Mutating a minibinder against a bacterial DUF7768 protein

The target is a bacterial DUF7768 domain-containing protein, and the sequence used here may be just one domain of it.

Target sequence: MEQLKVVYVAHPLRGNVQENIKRVTTICKDIADEGKVIPLSPIHAFGFMSAEGDQTQVMQYCLNLLNRANELWVFGNWRWSEGCRMEVDYALQNNIPIRYVE

Starting minibinder, 93 residues: SSYKEKMRQGAGKDFEELLKMLREIREMVKKGASRQEIIKALMRLRKRMKKAKISYEELYNFLQDQVGEEEFKELEDAGSLAMELLDEYERRQ

The two are predicted to dock like this:
């Protein structure tokens, strides 16, 4: 069996949490429907962690998870998201391939 | 939204000042200001955001709710360009 690549899905969360969750859920469903890569969403993986207050631990978890993925795919208005900016910076520093979607 | 909470706590003039600064960046981009001028303007904006403890997400949501759709798109594009220029500048340091 050929192994599928794992794609870390970076998407803004804070500011419009419920709307952003809806958007990234649709994105992950669309990726899964194509069946060519495994979408790995930190928003869904860490949904039990608060989006409010200090995000240091959540971001530490996110970057560690990203380090285990094959690629980073970046969605939405990511430059305006502190979390997404950290993920992109990490991927650049660690030579993780990046796809900027839309 | 967390920007709405800060507005209730009295941050209204902080957000209005940030909007003015971002409008200035948009005009600089339109007039073909140099990369250095645009980078300096964004650095001033970020310093003001840090002083007010306002994040990029909060500013984005304020703009999205408080300016018309066409202007919001223009400000988003100008801000994103300025951020790209600053990111490139910092990587070369």
């Amino acid at each position: 069996m050929e192994q599928l690549k794992v794609v870390y899905v970076a998407h803004p969360l804070r500011g419009n949490v419920q709307e952003n969750i809806k958007r990234v859920t649709t994105i992950c469903k669309d990726i899964a429907d194509e069946g060519k890569v495994i979408p790995l969403s930190p928003i869904h993986a860490f949904g039990f962690m608060s989006a409010e207050g200090d995000q240091t631990q959540v971001m530490q978890y996110c970057l560690n998870l990203l380090n285990r993925a094959n690629e980073l795919w970046v969605f939405g208005n990511w430059r305006w998201s502190e979390g997404c900016r950290m993920e992109v910076d990490y991927a650049l520093q660690n030579n993780i391939p990046i796809r900027y979607v839309e | 939204s967390s920007y709405k909470e800060k507005m209730r706590q009295g941050a209204g003039k902080d957000f209005e000042e940030l909007l003015k600064m971002l409008r200035e960046i948009r005009e600089m981009v339109k007039k073909g200001a140099s990369r250095q001028e645009i980078i300096k303007a964004l650095m001033r904006l970020r310093k003001r955001m840090k002083k007010a403890k306002i994040s990029y997400e909060e500013l984005y949501n304020f703009l999205q709710d408080q300016v018309g759709e066409e202007e919001f798109k223009e400000l988003e594009d100008a801000g994103s360009l300025a951020m790209e220029l600053l990111d490139e500048y910092e990587r070369r340091q």

The site on the target includes two loops, one carrying Arg14, Gly15 and Asn16, the other Asn77, Arg79, Trp80 and Ser81. Glu82 and Arg85 follow in a helix. The binder meets this surface mainly with its fourth and fifth helices. All structures and effects on binding are computed predictions, presumably reasonable guesses but not measurements.

1. Tyr60Gly removes a side chain in binder helix 4 that hydrogen-bonds to target Asn77 and rests against Asn77 and Trp80. Predicted affinity is essentially unchanged, and the starting design remains the running best. Gly60 only grazes Trp80, but binder Glu76 now hydrogen-bonds to Asn77, and binder Ser55 and Glu57 gain polar contacts. These may offset the loss of the ring.

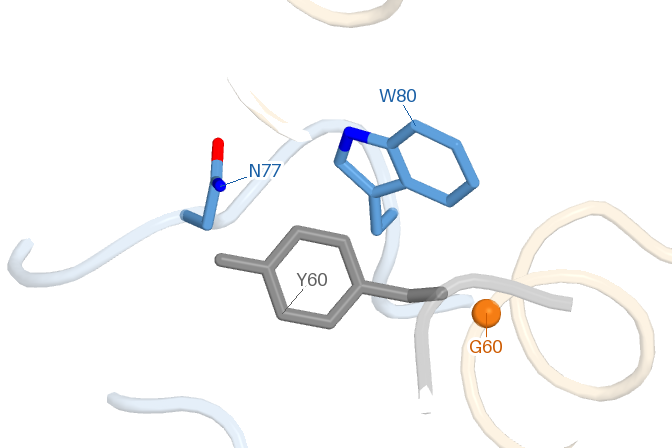
Tyr60Gly, with the old side chain in gray, the new residue in orange, and target Asn77 and Trp80 in blue. Throughout, dashed lines are the polar contacts of just the one model drawn; a bond that most other predictions lack is treated as absent in the text.

2. Tyr56Gln replaces a helix 4 ring that lies against target Trp80, Glu82 and Arg85, at a position whose backbone hydrogen-bonds to Glu82. Predicted affinity decreases sharply, and the mutation is dropped. No reliable bound arrangement emerges, so new contacts cannot be read. Glutamine probably lacks the broad surface needed to span these three residues.

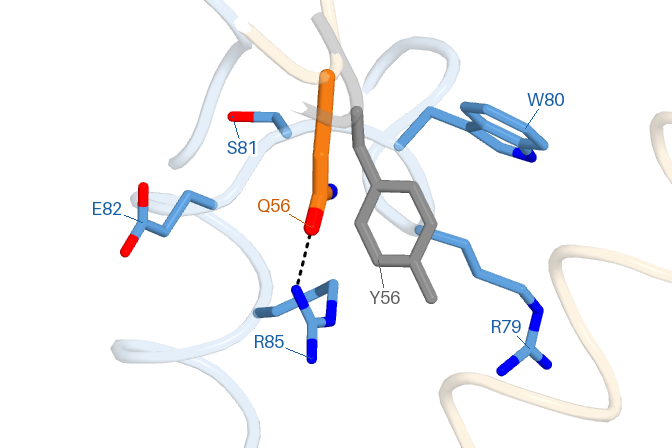
Tyr56Gln with target Trp80, Glu82 and Arg85.

3. Tyr60Ser+Glu84Arg changes the tyrosine beside target Asn77 and Trp80, along with a helix 5 glutamate that touches target Arg79. The pair is predicted to diminish binding and is not kept. Ser60 still touches Trp80, and Arg84 lies against Arg79. Since glycine is tolerated at position 60, the neighboring positive charges are the likelier cause, though neither mutation is tested alone.

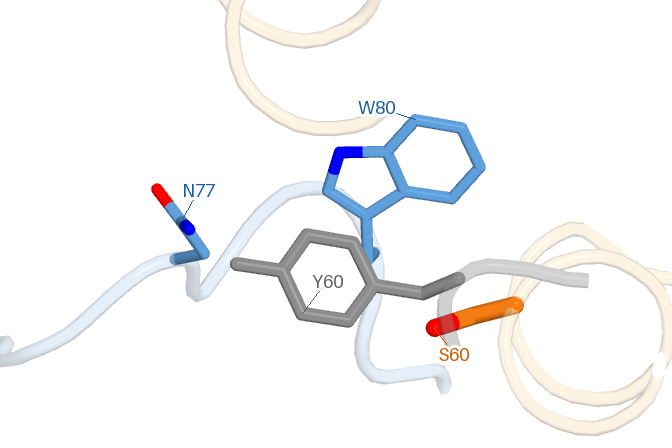
Tyr60Ser with target Asn77 and Trp80.

4. Phe62Trp enlarges a helix 4 residue that has no consistent contact with the target. Predicted affinity holds steady, and the running best stays as it is. Trp62 does not engage the target either, and although binder Leu63 loses its contact with target Trp80, that appears to cost little.

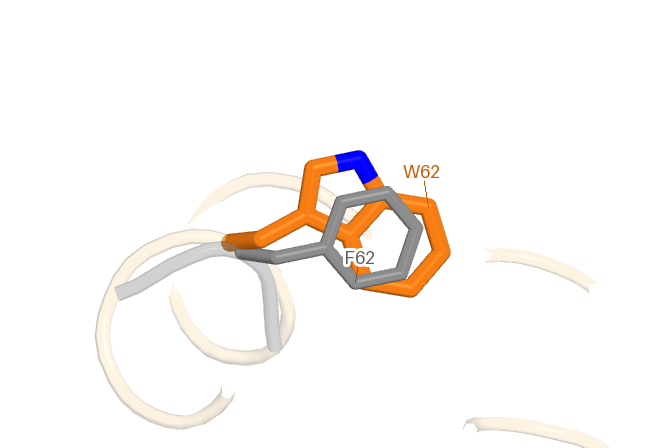
Phe62Trp, with no target residue near enough to draw.

5. Glu57Gln neutralizes a helix 4 residue that touches target Arg14, Ser81 and the similarly charged Glu82, and hydrogen-bonds to the backbones of Trp80 and Glu82. Modelled binding is about the same, so Glu57 stays. Gln57 keeps the backbone bond to Trp80 and bonds to the backbone of Arg14, but lets go of Ser81 and Glu82. Relief from charge repulsion may balance those losses.

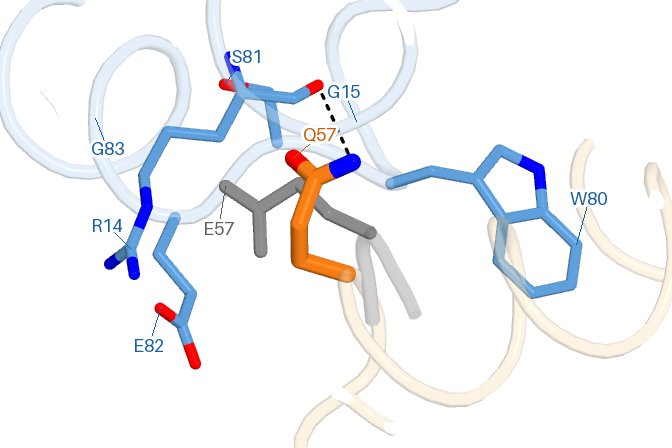
Glu57Gln with target Arg14, Trp80, Ser81 and Glu82.

6. Leu22His+Leu63Val alters two binder leucines near target Trp80: Leu22 in helix 2 just brushes it, while Leu63 in helix 4 sits against it. Predicted affinity decreases greatly, and both mutations are discarded. The binder can no longer be placed with confidence. A polar histidine and a shorter, less helix-friendly valine could each disturb the packing around Trp80, but their effects cannot be separated.

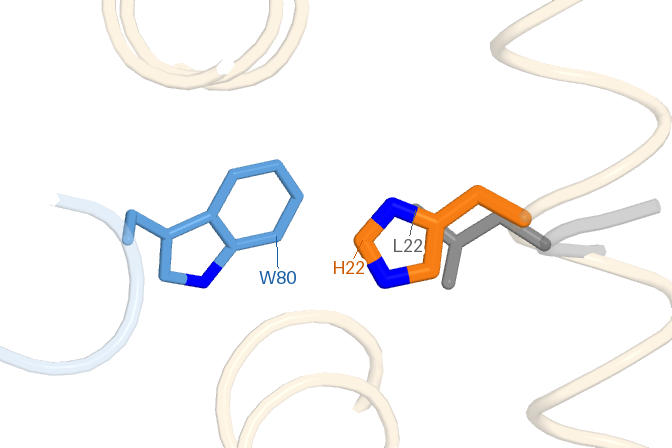
Leu22His with target Trp80.

7. Tyr56Arg puts a positive charge in place of the ring that spans target Trp80, Glu82 and Arg85. This is predicted to diminish binding, so Tyr56 stays. Arg56 touches the same three residues, forms a salt bridge with Glu82 and hydrogen-bonds to the backbone of target Arg79, but it also brings its charge close to Arg85. Taken with the glutamine result, this suggests that polar contacts do not replace aromatic packing here.

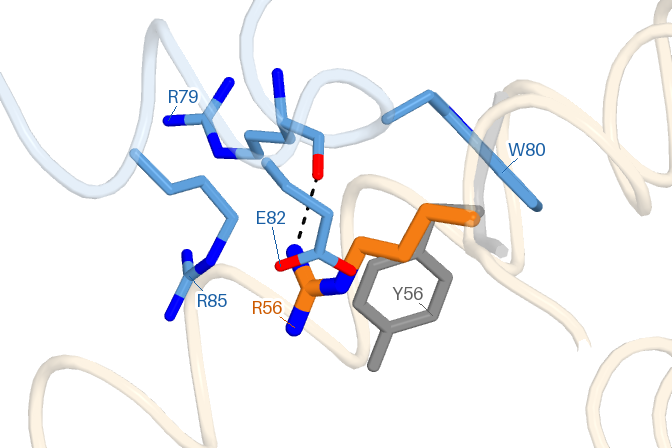
Tyr56Arg with target Arg79, Trp80, Glu82 and Arg85.

8. Asn61Gln lengthens a helix 4 side chain that touches target Gly15 and hydrogen-bonds to its backbone and to Asn16. Predicted affinity increases, and this design becomes the running best. Gln61 gives up the backbone bond but keeps the other contacts, and binder Gln64 gains a hydrogen bond to Asn16. The extra methylene may let the helix sit more comfortably against this loop.

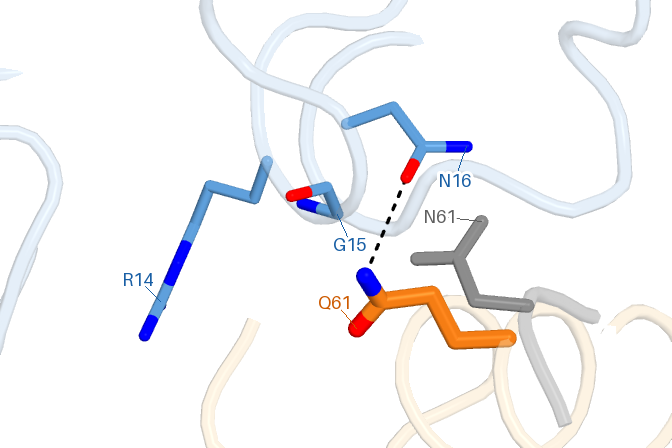
Asn61Gln with target Arg14, Gly15 and Asn16.

9. Glu57Asp shortens the acidic side chain lying against target Arg14, Ser81 and Glu82. There is little change in predicted affinity, and the mutation is not carried forward. Asp57 keeps both hydrogen bonds to the target backbone and remains near the charge of Glu82. Glutamate, glutamine and aspartate all make the backbone-to-backbone bond with target Trp80, which may explain the tolerance.

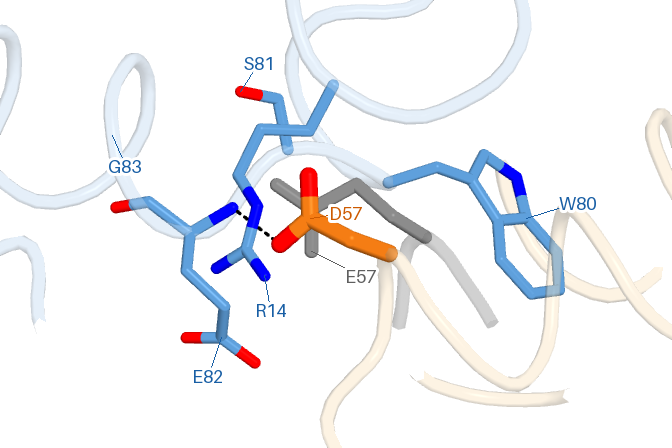
Glu57Asp with target Arg14, Trp80, Ser81 and Glu82.

10. Leu42Met+Gln61Met changes a helix 3 leucine with no lasting target contact, and the glutamine that touches target Gly15 and hydrogen-bonds to Asn16. Together they are predicted to boost binding, and both enter the running best. Met61 lies against Gly15 and Asn16, binder Ser55 now touches target Glu82, and Met42 stays off the interface. A flexible, nonpolar side chain may fit the loop well without a hydrogen bond, although Met42 could also contribute through the binder's own packing.

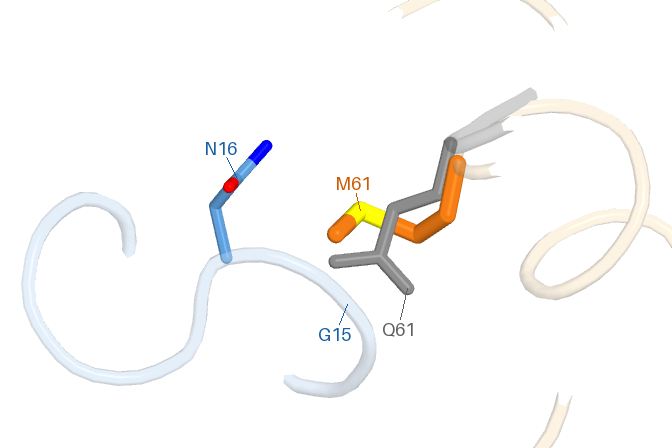
Gln61Met with target Gly15 and Asn16.

11. Ser55His enlarges a binder loop residue that touches target Glu82. Predicted affinity decreases, so serine is retained. His55 instead contacts and hydrogen-bonds to target Arg14. Other contacts appear too, but binder Tyr56 loses its backbone bond to Glu82, and binder Gln64 its bond to target Asn16. The larger residue probably shifts the seating of helix 4.

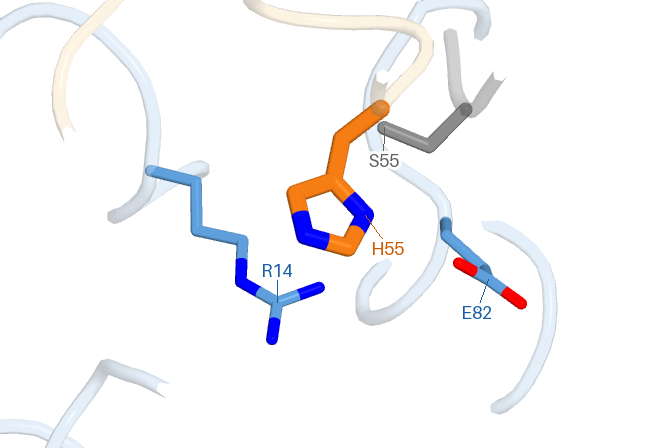
Ser55His with target Arg14 and Glu82.

12. Met83Tyr introduces a ring in helix 5, where methionine nestles against target Arg79 and Trp80. A large decrease in predicted affinity follows, and the mutation is dropped. There is no dependable model of the complex to inspect. A rigid ring may not fit a space that methionine can bend into.

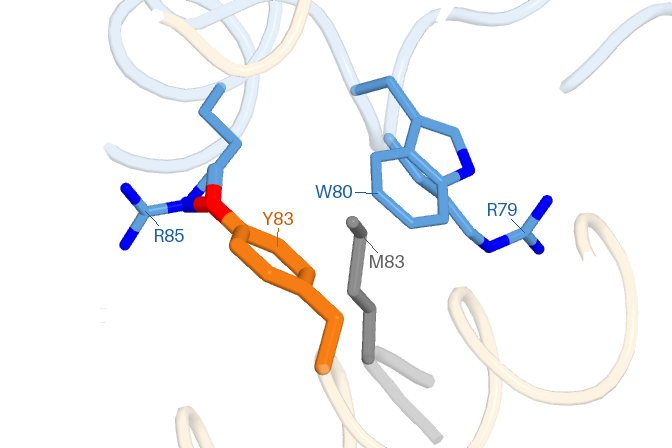
Met83Tyr with target Arg79, Trp80 and Arg85.

13. Met61Gln+Glu76Arg restores glutamine where methionine touches target Gly15 and Asn16, and reverses the charge of a helix 5 residue that skims target Asn77 and Trp80. The combination is predicted to diminish binding strongly and is set aside. Gln61 touches only Gly15, Arg76 remains peripheral, and binder Tyr56 loses its bond to target Glu82 and its contact with Arg85. Gln61 is well tolerated in design 8, which casts suspicion on Arg76, but losing methionine may share the blame.

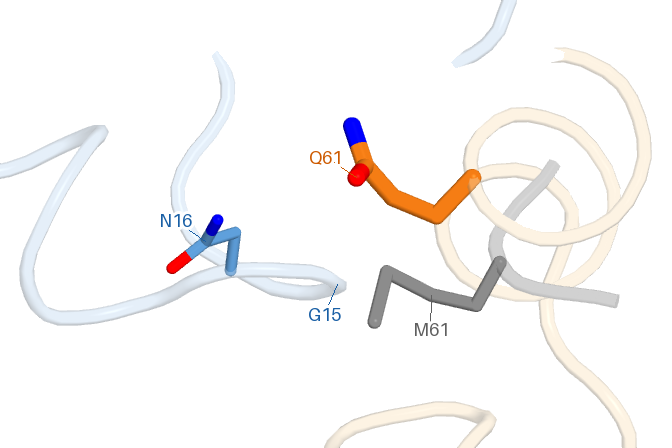
Met61Gln with target Gly15 and Asn16.

14. Met83Phe swaps the methionine against target Arg79 and Trp80 for a ring with no hydroxyl. Predicted affinity decreases steeply, and Met83 stays. Phe83 touches both residues and reaches target Arg85, but binder Ser55 loses its contact with target Glu82, and Tyr56 its backbone bond to that residue. With both aromatics faring poorly, ring bulk or rigidity is a likelier problem than tyrosine's hydroxyl.

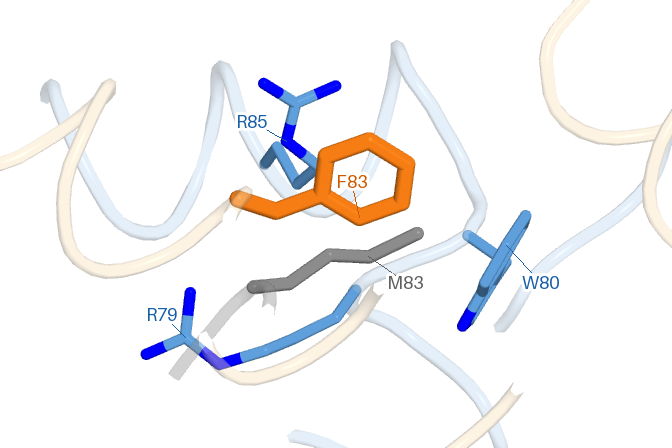
Met83Phe with target Arg79, Trp80 and Arg85.

15. Gly79Met adds a side chain at a position in binder helix 5 that scarcely reaches target Trp80. The mutation is expected to diminish binding and is not kept. Met79 presses against Trp80, while binder Met61 loses contact with target Asn16. Added bulk on one side of the interface may ease the other side away.

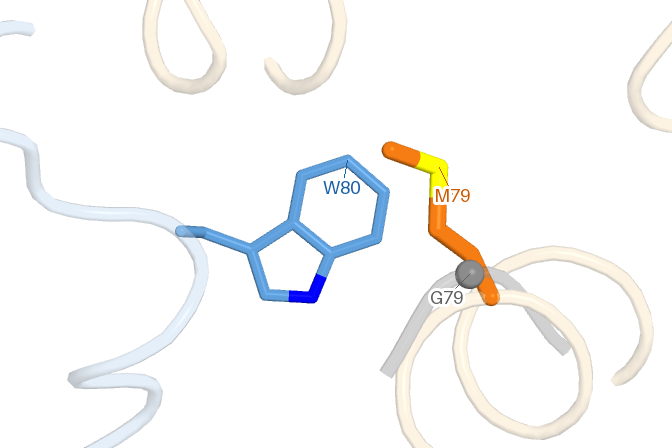
Gly79Met with target Trp80.

16. Tyr60Lys+Met61Leu changes neighbors in helix 4, the first touching target Asn77 and Trp80, the second Gly15 and Asn16. Predicted affinity decreases sharply, leaving the running best unchanged. The modelled placement is too uncertain for contacts to explain why. A charge beside Trp80 or a branched side chain against the loop could be responsible.

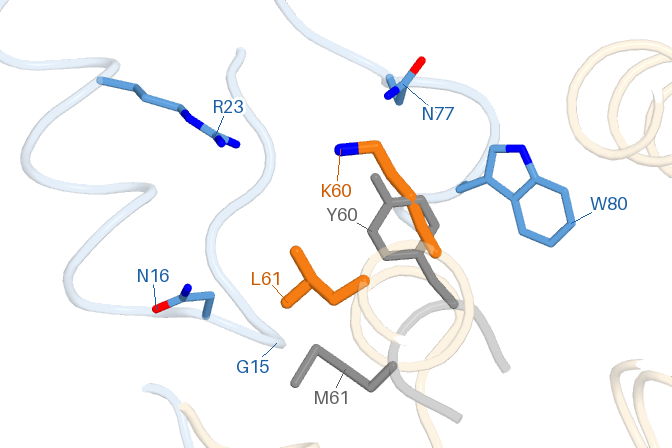
Tyr60Lys+Met61Leu with target Gly15, Asn16, Asn77 and Trp80.

The best design overall is design 10, which differs from the start by Leu42Met+Asn61Met. It has higher predicted affinity than the start and a confidently modelled interface.

Final sequence: SSYKEKMRQGAGKDFEELLKMLREIREMVKKGASRQEIIKAMMRLRKRMKKAKISYEELYMFLQDQVGEEEFKELEDAGSLAMELLDEYERRQ

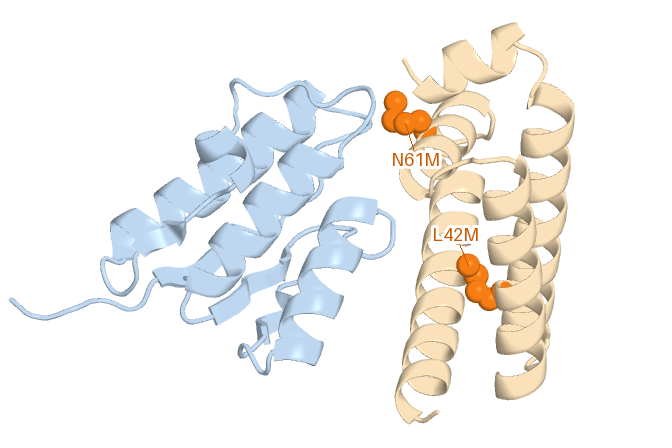
The final complex, with the target in pale blue, the binder in pale orange, and the side chains from Leu42Met+Asn61Met as orange spheres.

The predictions favor a binder that surrounds target Trp80 with closely fitted, largely nonpolar side chains. Binder Tyr56, Leu59, Tyr60, Leu63 and Met83 supply that packing. Binder Ser80 adds a hydrogen bond to Trp80 and Asp87 a salt bridge to target Arg85, though neither is tested by mutation. Position 56 prefers tyrosine's ring to glutamine or arginine, whereas position 83 prefers flexible methionine to a ring. Against target Gly15 and Asn16, position 61 favors a longer, unbranched side chain: glutamine over asparagine, and methionine best when accompanied by Met42.

Position 57 accepts conservative changes, and position 60 tolerates glycine. The predictions disfavor extra bulk at binder positions 55 and 79, as well as the paired mutations that introduce His22 with Val63, or positive charge at 60, 76 or 84, although the individual causes there are unresolved. New contacts alone are a poor guide: several designs gain them while losing others at target Glu82 or Asn16, and their predicted affinity decreases.